# Residue-level substitutions in an 86-residue minibinder against a RelE/ParE-family toxin

The target is a type II toxin-antitoxin system toxin of the RelE/ParE family, from Phenylobacterium sp. The most distinctive residue of its binding site is a helical arginine that, with a lysine and two further arginines close by, makes one end of the site strongly basic. All structures and effects below are computed by a structural model; they are plausible but untested.

Target sequence: MVRSVSRYSEIVILSWGNDDAKAVFEGRSPRAVPTMILKRARRILAQLNAAAVIGDMGSPPGNMLHKLKGTNTWAVRVNEQHRVTLQWTDEGPEEVRLGDYH

Starting binder sequence: MSRRVRITEEFVDELRRRVPGFPRISAEEFRYFVYYVARMMGNDDAGGDVFEEDDINTALLIGRRKGLFPDEYLAELLREFRELLQ

The arginine is target Arg43, and its basic neighbours are Lys39, Arg40 and Arg42. Beyond them the site changes character: Ala46, Gln47 and Ala50 continue along the helix, Ala51 and Ala52 lie in a loop, and Asp56, Ser59 and Pro60 form the far edge. In the starting model, binder Glu52, Asp54 and Asp55 form salt bridges with Arg43, while binder Asn57, Thr58, Leu61, Arg64, Arg65 and Arg82 cover the remainder. Each round below is compared with the incumbent, the best design so far.

1. Round 1 makes the substitution Arg64Gln. Arg64, on binder helix 3, hydrogen-bonds to the backbone of target Ala50 and forms a salt bridge with target Asp56. With Arg64Gln in place, predicted binding falls sharply, and the incumbent is retained. The model does not place the glutamine with confidence, so no replacement contacts can be described. Glutamine is uncharged, and loss of the ionic pairing with Asp56 is a likely contributor.

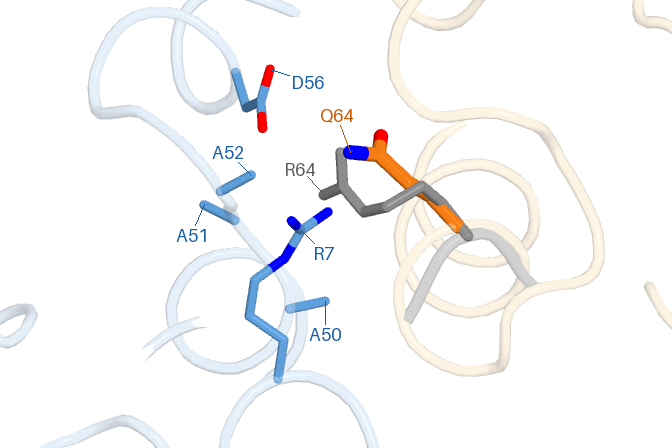
Close-up of Arg64Gln, with the old side chain in gray, the new one in orange and target residues Arg7, Ala50, Ala51, Ala52 and Asp56 in blue. Here and below, any dashes link polar atoms that lie close in one sampled model; the text goes by what most predictions agree on, which may be fewer bonds.

2. Round 2 makes Arg82Ile. Arg82, on binder helix 4, hydrogen-bonds to target Ser59 and packs against Pro60. When Arg82Ile is introduced into the incumbent, predicted binding to the target declines by a large margin, and the substitution is not kept. The isoleucine has no reliable modelled position. It cannot hydrogen-bond through its side chain, so the lost link to Ser59 probably matters.

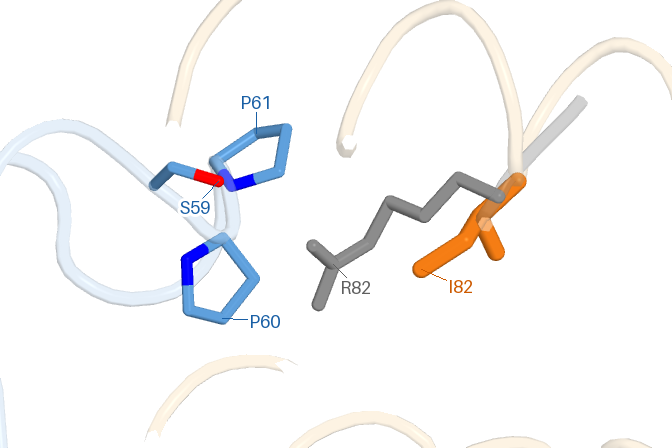
Close-up of Arg82Ile beside target residues Ser59, Pro60 and Pro61.

3. Round 3 makes Tyr36Glu. Tyr36 lies on binder helix 2 and has no lasting contact with the target. If one makes Tyr36Glu in this binder, predicted binding to the target goes up, and the new design becomes the incumbent. Glu36 itself only grazes target Val5, while the backbone of binder Met40 gains a hydrogen bond to target Arg42. These contacts offer little explanation for the gain; a general benefit from added negative charge near a basic target is possible, but not shown.

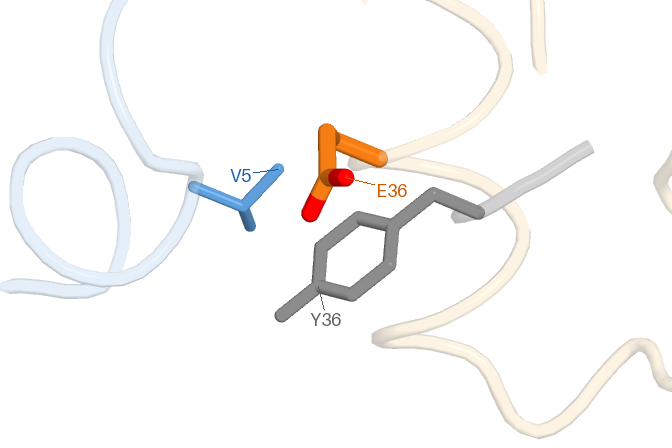
Close-up of Tyr36Glu beside target residue Val5.

4. Round 4 makes Glu52Asp. Glu52, on binder strand 2, forms salt bridges with both Lys39 and Arg43 of the target. With Glu52Asp in place, predicted binding falls, and the incumbent stands. Asp52 keeps its salt bridge with Arg43 but loses the one with Lys39, and the Met40 backbone hydrogen bond to Arg42 also disappears. Aspartate carries the same charge on a shorter side chain, which may be too short to serve both basic residues.

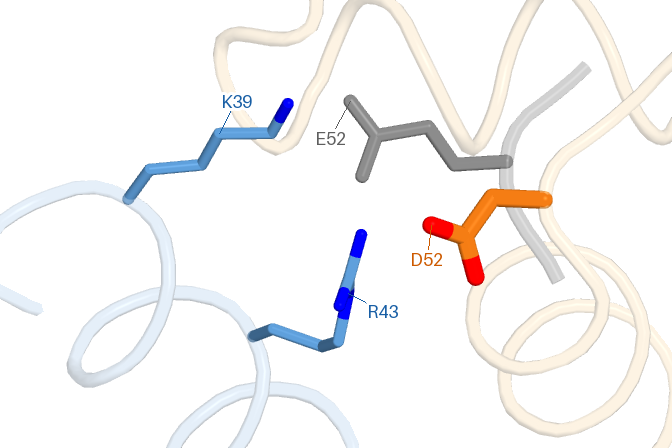
Close-up of Glu52Asp beside target residues Lys39 and Arg43.

5. Round 5 makes Asn57His. Asn57, on binder helix 3, hydrogen-bonds to both the side chain and the backbone of target Ser59. When Asn57His is introduced into the incumbent, predicted binding to the target declines, and the substitution is dropped. His57 packs against target Pro60 but makes neither hydrogen bond, and binder Arg82 loses its own to Ser59. The ring contact with proline apparently does not repay the lost polar contacts.

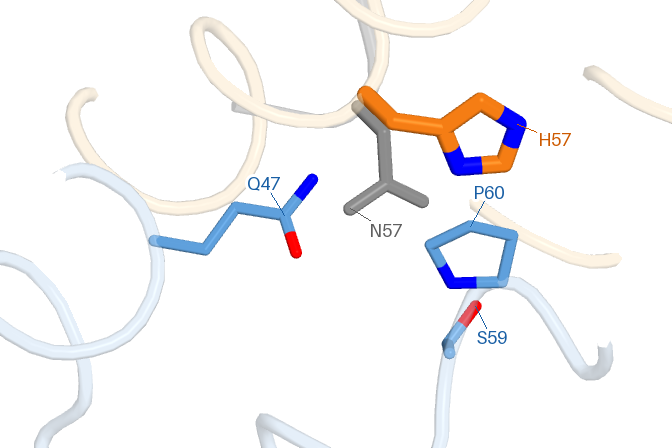
Close-up of Asn57His beside target residues Gln47, Ser59 and Pro60.

6. Round 6 makes Phe33Tyr. Phe33, on binder helix 2, lightly touches target Val2. If one makes Phe33Tyr in this binder, predicted binding to the target goes down, and the incumbent is unchanged. Tyr33 keeps no lasting contact with the target. The added hydroxyl makes the ring more polar, which may suit a nonpolar neighbour such as Val2 less well, though the original contact is too slight to explain much.

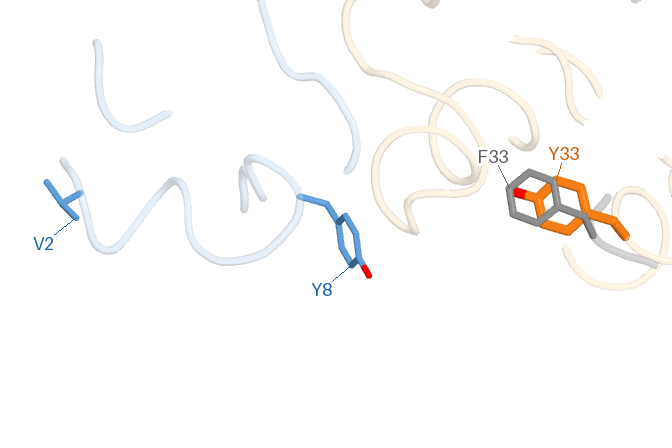
Close-up of Phe33Tyr beside target residues Val2 and Tyr8.

7. Round 7 makes Lys66Leu. Lys66, on binder helix 3, hydrogen-bonds to the backbone of target Arg7 and packs against target Tyr8. With Lys66Leu in place, predicted binding rises, and the leucine version becomes the incumbent. Leu66 makes only light contact with Ser4, Val5 and Tyr8. Around it, binder Phe33 now packs on Val2, and Arg65 packs on Tyr8 and hydrogen-bonds to the backbone of Glu10. A nonpolar side chain may fit better beside Val5 and Tyr8.

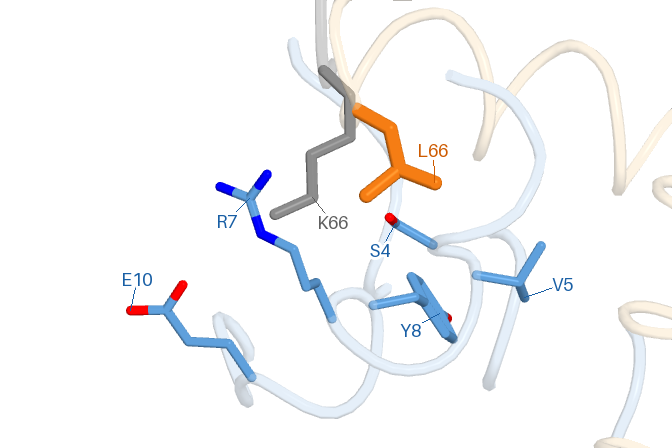
Close-up of Lys66Leu beside target residues Ser4, Val5, Arg7, Tyr8 and Glu10.

8. Round 8 combines Asp55Trp/Ile62Phe, both on binder helix 3. Asp55 forms a salt bridge with target Arg43, and Ile62 packs against target Tyr8. When Asp55Trp/Ile62Phe is introduced into the incumbent, predicted binding to the target drops steeply, and neither substitution is carried forward. Neither new side chain is placed confidently. Tryptophan cannot replace the negative charge facing Arg43, but the pair was modelled together, so the loss cannot be assigned to either member.

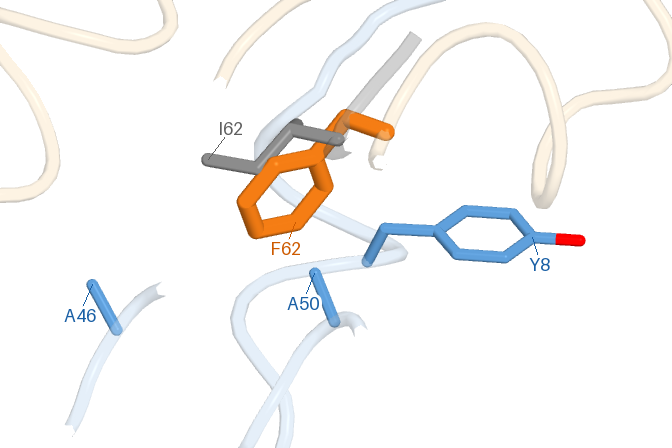
Close-up of Ile62Phe beside target residues Tyr8, Ala46 and Ala50.

9. Round 9 makes Met41Val. Met41, on binder helix 2, packs against Arg43 and Ala46 of the target. If one makes Met41Val in this binder, predicted binding to the target goes up, and valine enters the incumbent. Val41 packs on Arg42 and Arg43 instead. Elsewhere, Phe33 loses its packing on Val2 and Met40 its packing on Val5, so the contacts do not explain the improvement.

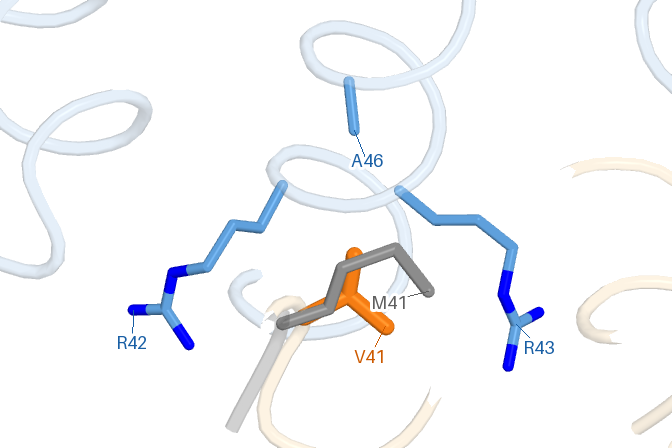
Close-up of Met41Val beside target residues Arg42, Arg43 and Ala46.

10. Round 10 combines Phe33Leu/Ile62Leu. In the current incumbent, Phe33 packs against target Val5 and Ile62 against Tyr8. With Phe33Leu/Ile62Leu in place, predicted binding falls heavily, and the incumbent is kept. Leu62 still packs on Tyr8, whereas Leu33 merely brushes it. Arg82 regains a hydrogen bond to Ser59, but Asp54 loses its salt bridge with Arg43 and its packing on Arg43 and Pro60. That lost ionic contact may contribute; the share of each substitution is unknown.

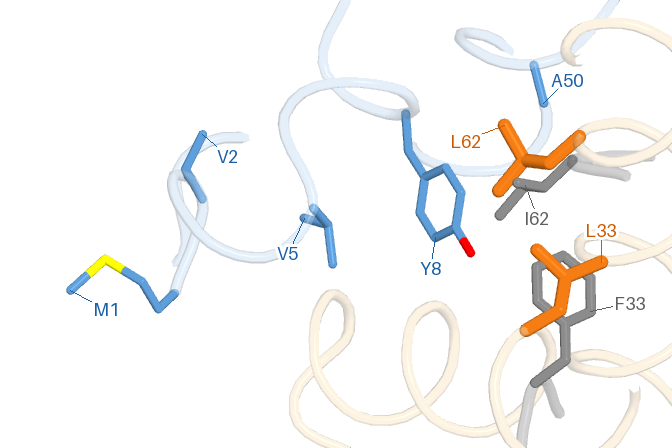
Close-up of Ile62Leu and Phe33Leu beside target residues Met1, Val2, Val5, Tyr8 and Ala50.

11. Round 11 makes Arg64Asn. Arg64 still hydrogen-bonds to the backbone of Ala50 and pairs with Asp56. When Arg64Asn is introduced into the incumbent, predicted binding to the target declines, and arginine stays. Asn64 has only a faint contact with Ala52. New packing by Arg65 on Val12 and by Leu78 on Ser59 does not compensate. Asparagine is shorter and uncharged, consistent with the loss of both original interactions.

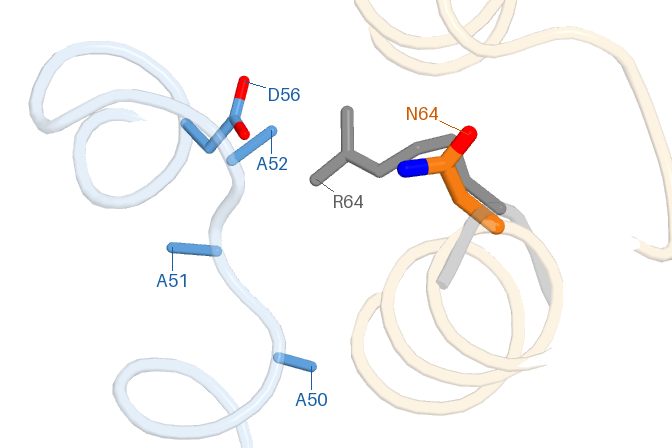
Close-up of Arg64Asn beside target residues Ala50, Ala51, Ala52 and Asp56.

12. Round 12 makes Glu52Lys, at the residue that bridges Lys39 and Arg43. If one makes Glu52Lys in this binder, predicted binding to the target goes down markedly, and the incumbent is retained. Lys52 sits close to Arg43 with the same charge. Val41, Asn43 and Leu66 lose packing on Arg42, Lys39 and Tyr8 respectively, despite new contacts from Arg64 to Ala52 and Arg82 to Ser59. Charge repulsion is the probable cause.

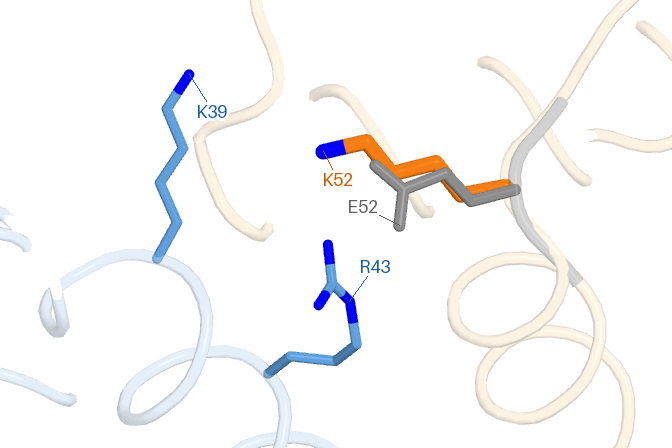
Close-up of Glu52Lys beside target residues Lys39 and Arg43.

13. Round 13 combines Val37Phe/Arg64Tyr. Val37, on binder helix 2, lightly touches target Val5; Arg64 holds the Ala50 backbone and Asp56. With Val37Phe/Arg64Tyr in place, predicted binding falls by a large margin, and both substitutions are discarded. Neither new side chain has a dependable modelled position. Tyrosine lacks arginine's positive charge, which may matter beside Asp56, but the joint test leaves the contribution of Val37Phe open.

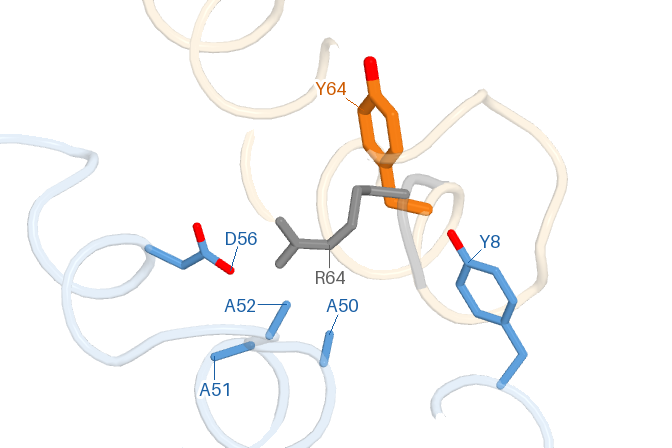
Close-up of Arg64Tyr beside target residues Tyr8, Ala50, Ala51, Ala52 and Asp56.

14. Round 14 makes Glu52His, again replacing the partner of Lys39 and Arg43. When Glu52His is introduced into the incumbent, predicted binding to the target holds about steady, and glutamate remains in the incumbent. His52 packs on Arg43 without a salt bridge. Asp54 loses its contacts with Arg43 and Asn43 its packing on Lys39, while Leu61 gains packing on Ala50 and Arg82 a hydrogen bond to Ser59. These gains may offset the losses.

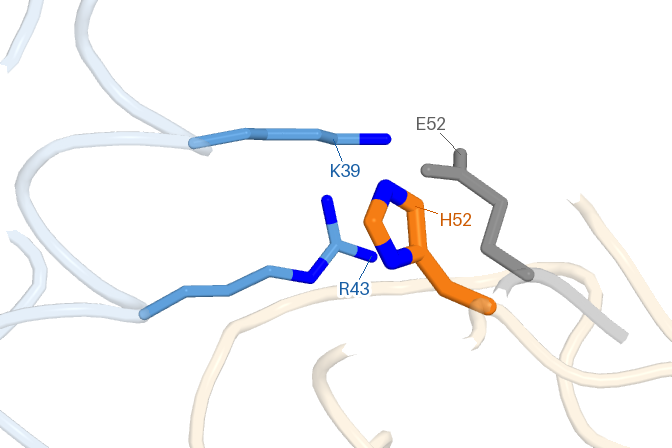
Close-up of Glu52His beside target residues Lys39 and Arg43.

15. Round 15 combines Val41Ser/Asn57Ser. Val41 packs on Arg42 and Arg43; Asn57 hydrogen-bonds to Ser59 and packs on Ser59 and Pro60. If one makes Val41Ser/Asn57Ser in this binder, predicted binding to the target goes down severely, and the incumbent stands. Ser41 and Ser57 make only weak contacts, and Asp54 and Arg82 both lose packing on Pro60. The smaller side chains plausibly leave less contact surface, but the two effects cannot be separated.

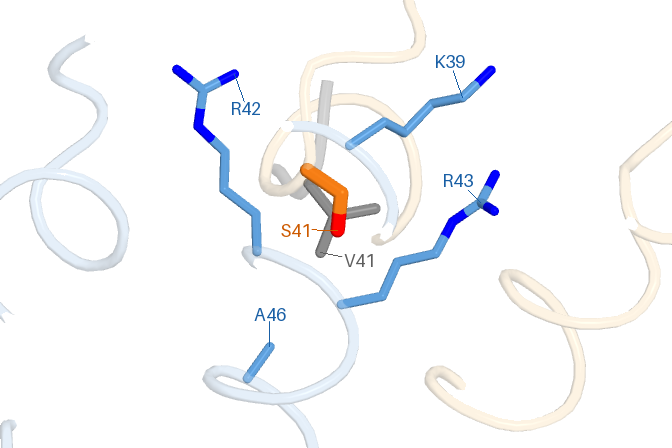
Close-up of Val41Ser beside target residues Lys39, Arg42, Arg43 and Ala46.

16. Round 16 makes Glu52Leu, removing the charge that engages Lys39 and Arg43. With Glu52Leu in place, predicted binding falls, and glutamate is kept. Leu52 scarcely meets Arg43. Asp54 also loses its salt bridge with Arg43, and Asn43 its packing on Lys39, though Arg82 gains a hydrogen bond to Ser59. A nonpolar side chain cannot pair with the basic cluster, a likely reason for the decline.

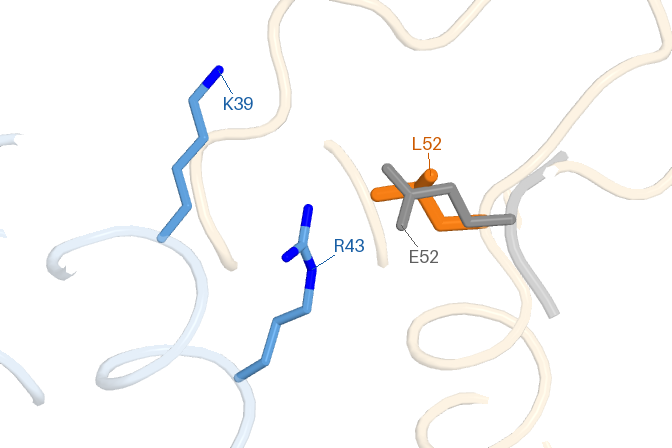
Close-up of Glu52Leu beside target residues Lys39 and Arg43.

17. Round 17 combines Leu61Tyr/Leu68Ile. Leu61, on binder helix 3, packs on target Gln47 and Asp56; Leu68, in a loop, lightly touches Met1. When Leu61Tyr/Leu68Ile is introduced into the incumbent, predicted binding to the target improves, and both substitutions are carried forward. Tyr61 packs on Gln47, Ala50, Ala51, Asp56 and Met57 and hydrogen-bonds to the backbone of Asp56 and Ser59. Ile68 packs on Arg3. Asn57 loses its hydrogen bonds to Ser59. The larger, aromatic Tyr61 probably helps, but Ile68 is not tested separately.

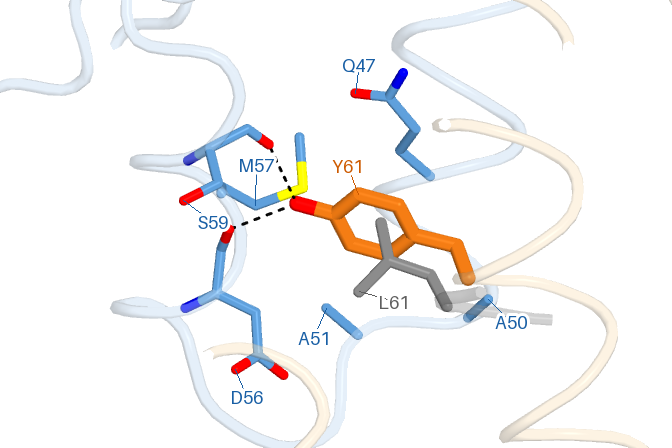
Close-up of Leu61Tyr beside target residues Gln47, Ala50, Ala51, Asp56, Met57 and Ser59.

18. Round 18 makes Asn57Tyr. In the current incumbent, Asn57 packs only on Pro60. If one makes Asn57Tyr in this binder, predicted binding to the target goes up, and tyrosine joins the incumbent. Tyr57 packs on Ser59 and Pro60. Asp54 gains a salt bridge with Arg40, Arg64 a hydrogen bond to the backbone of Ala51, and Leu78 packing on Asp56. The larger aromatic side chain likely offers more surface to the proline edge.

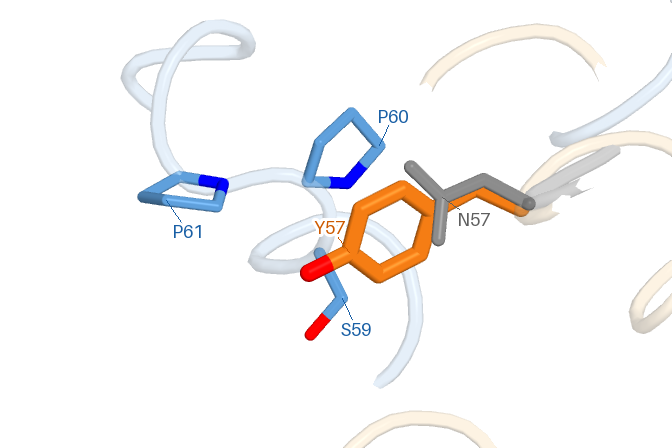
Close-up of Asn57Tyr beside target residues Ser59, Pro60 and Pro61.

The design from round 18 is the overall best, with predicted binding far better than that of the starting design. It carries Tyr36Glu, Met41Val, Asn57Tyr, Leu61Tyr, Lys66Leu and Leu68Ile.

Final binder sequence: MSRRVRITEEFVDELRRRVPGFPRISAEEFRYFVYEVARMVGNDDAGGDVFEEDDIYTALYIGRRLGIFPDEYLAELLREFRELLQ

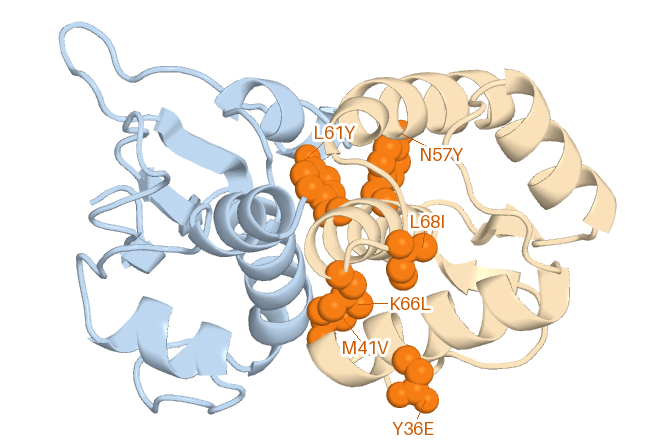
The whole final complex, with the target in pale blue, the binder in pale orange and the side chains that differ from the start as orange spheres.

## What this target wants from a binder

The predictions favor acidic side chains facing the basic cluster. Binder position 52 is best served by glutamate, which reaches both Lys39 and Arg43: aspartate and leucine are predicted to weaken binding, lysine does so strongly, and histidine is roughly neutral. Asp54 and Asp55 add negative charge nearby, although Asp55 is tested only alongside another change.

At the opposite end, position 64 favors arginine, which engages the Ala50 backbone and, in most of the models, Asp56. Glutamine and asparagine each lower predicted binding, and tyrosine fares badly in a joint test. Arg82 also appears valuable beside Ser59 and the neighbouring prolines; isoleucine there is strongly disfavored.

Between these ends, tyrosine at 61 and 57 is favored for broad packing from Gln47 to Pro60, with the reservation that Leu61Tyr arrives together with Leu68Ile. Context matters at 57: histidine is unfavorable while asparagine still holds Ser59, and tyrosine is favorable once those hydrogen bonds are gone. Valine at 41 and leucine at 66 suit their places, and phenylalanine at 33 is preferred to tyrosine. Changes at Ile62 appear only in pairs that fare badly, so caution is warranted there. The main things to avoid are positive charge near Arg43, loss of the arginines at 64 and 82, and small polar replacements made together at 41 and 57.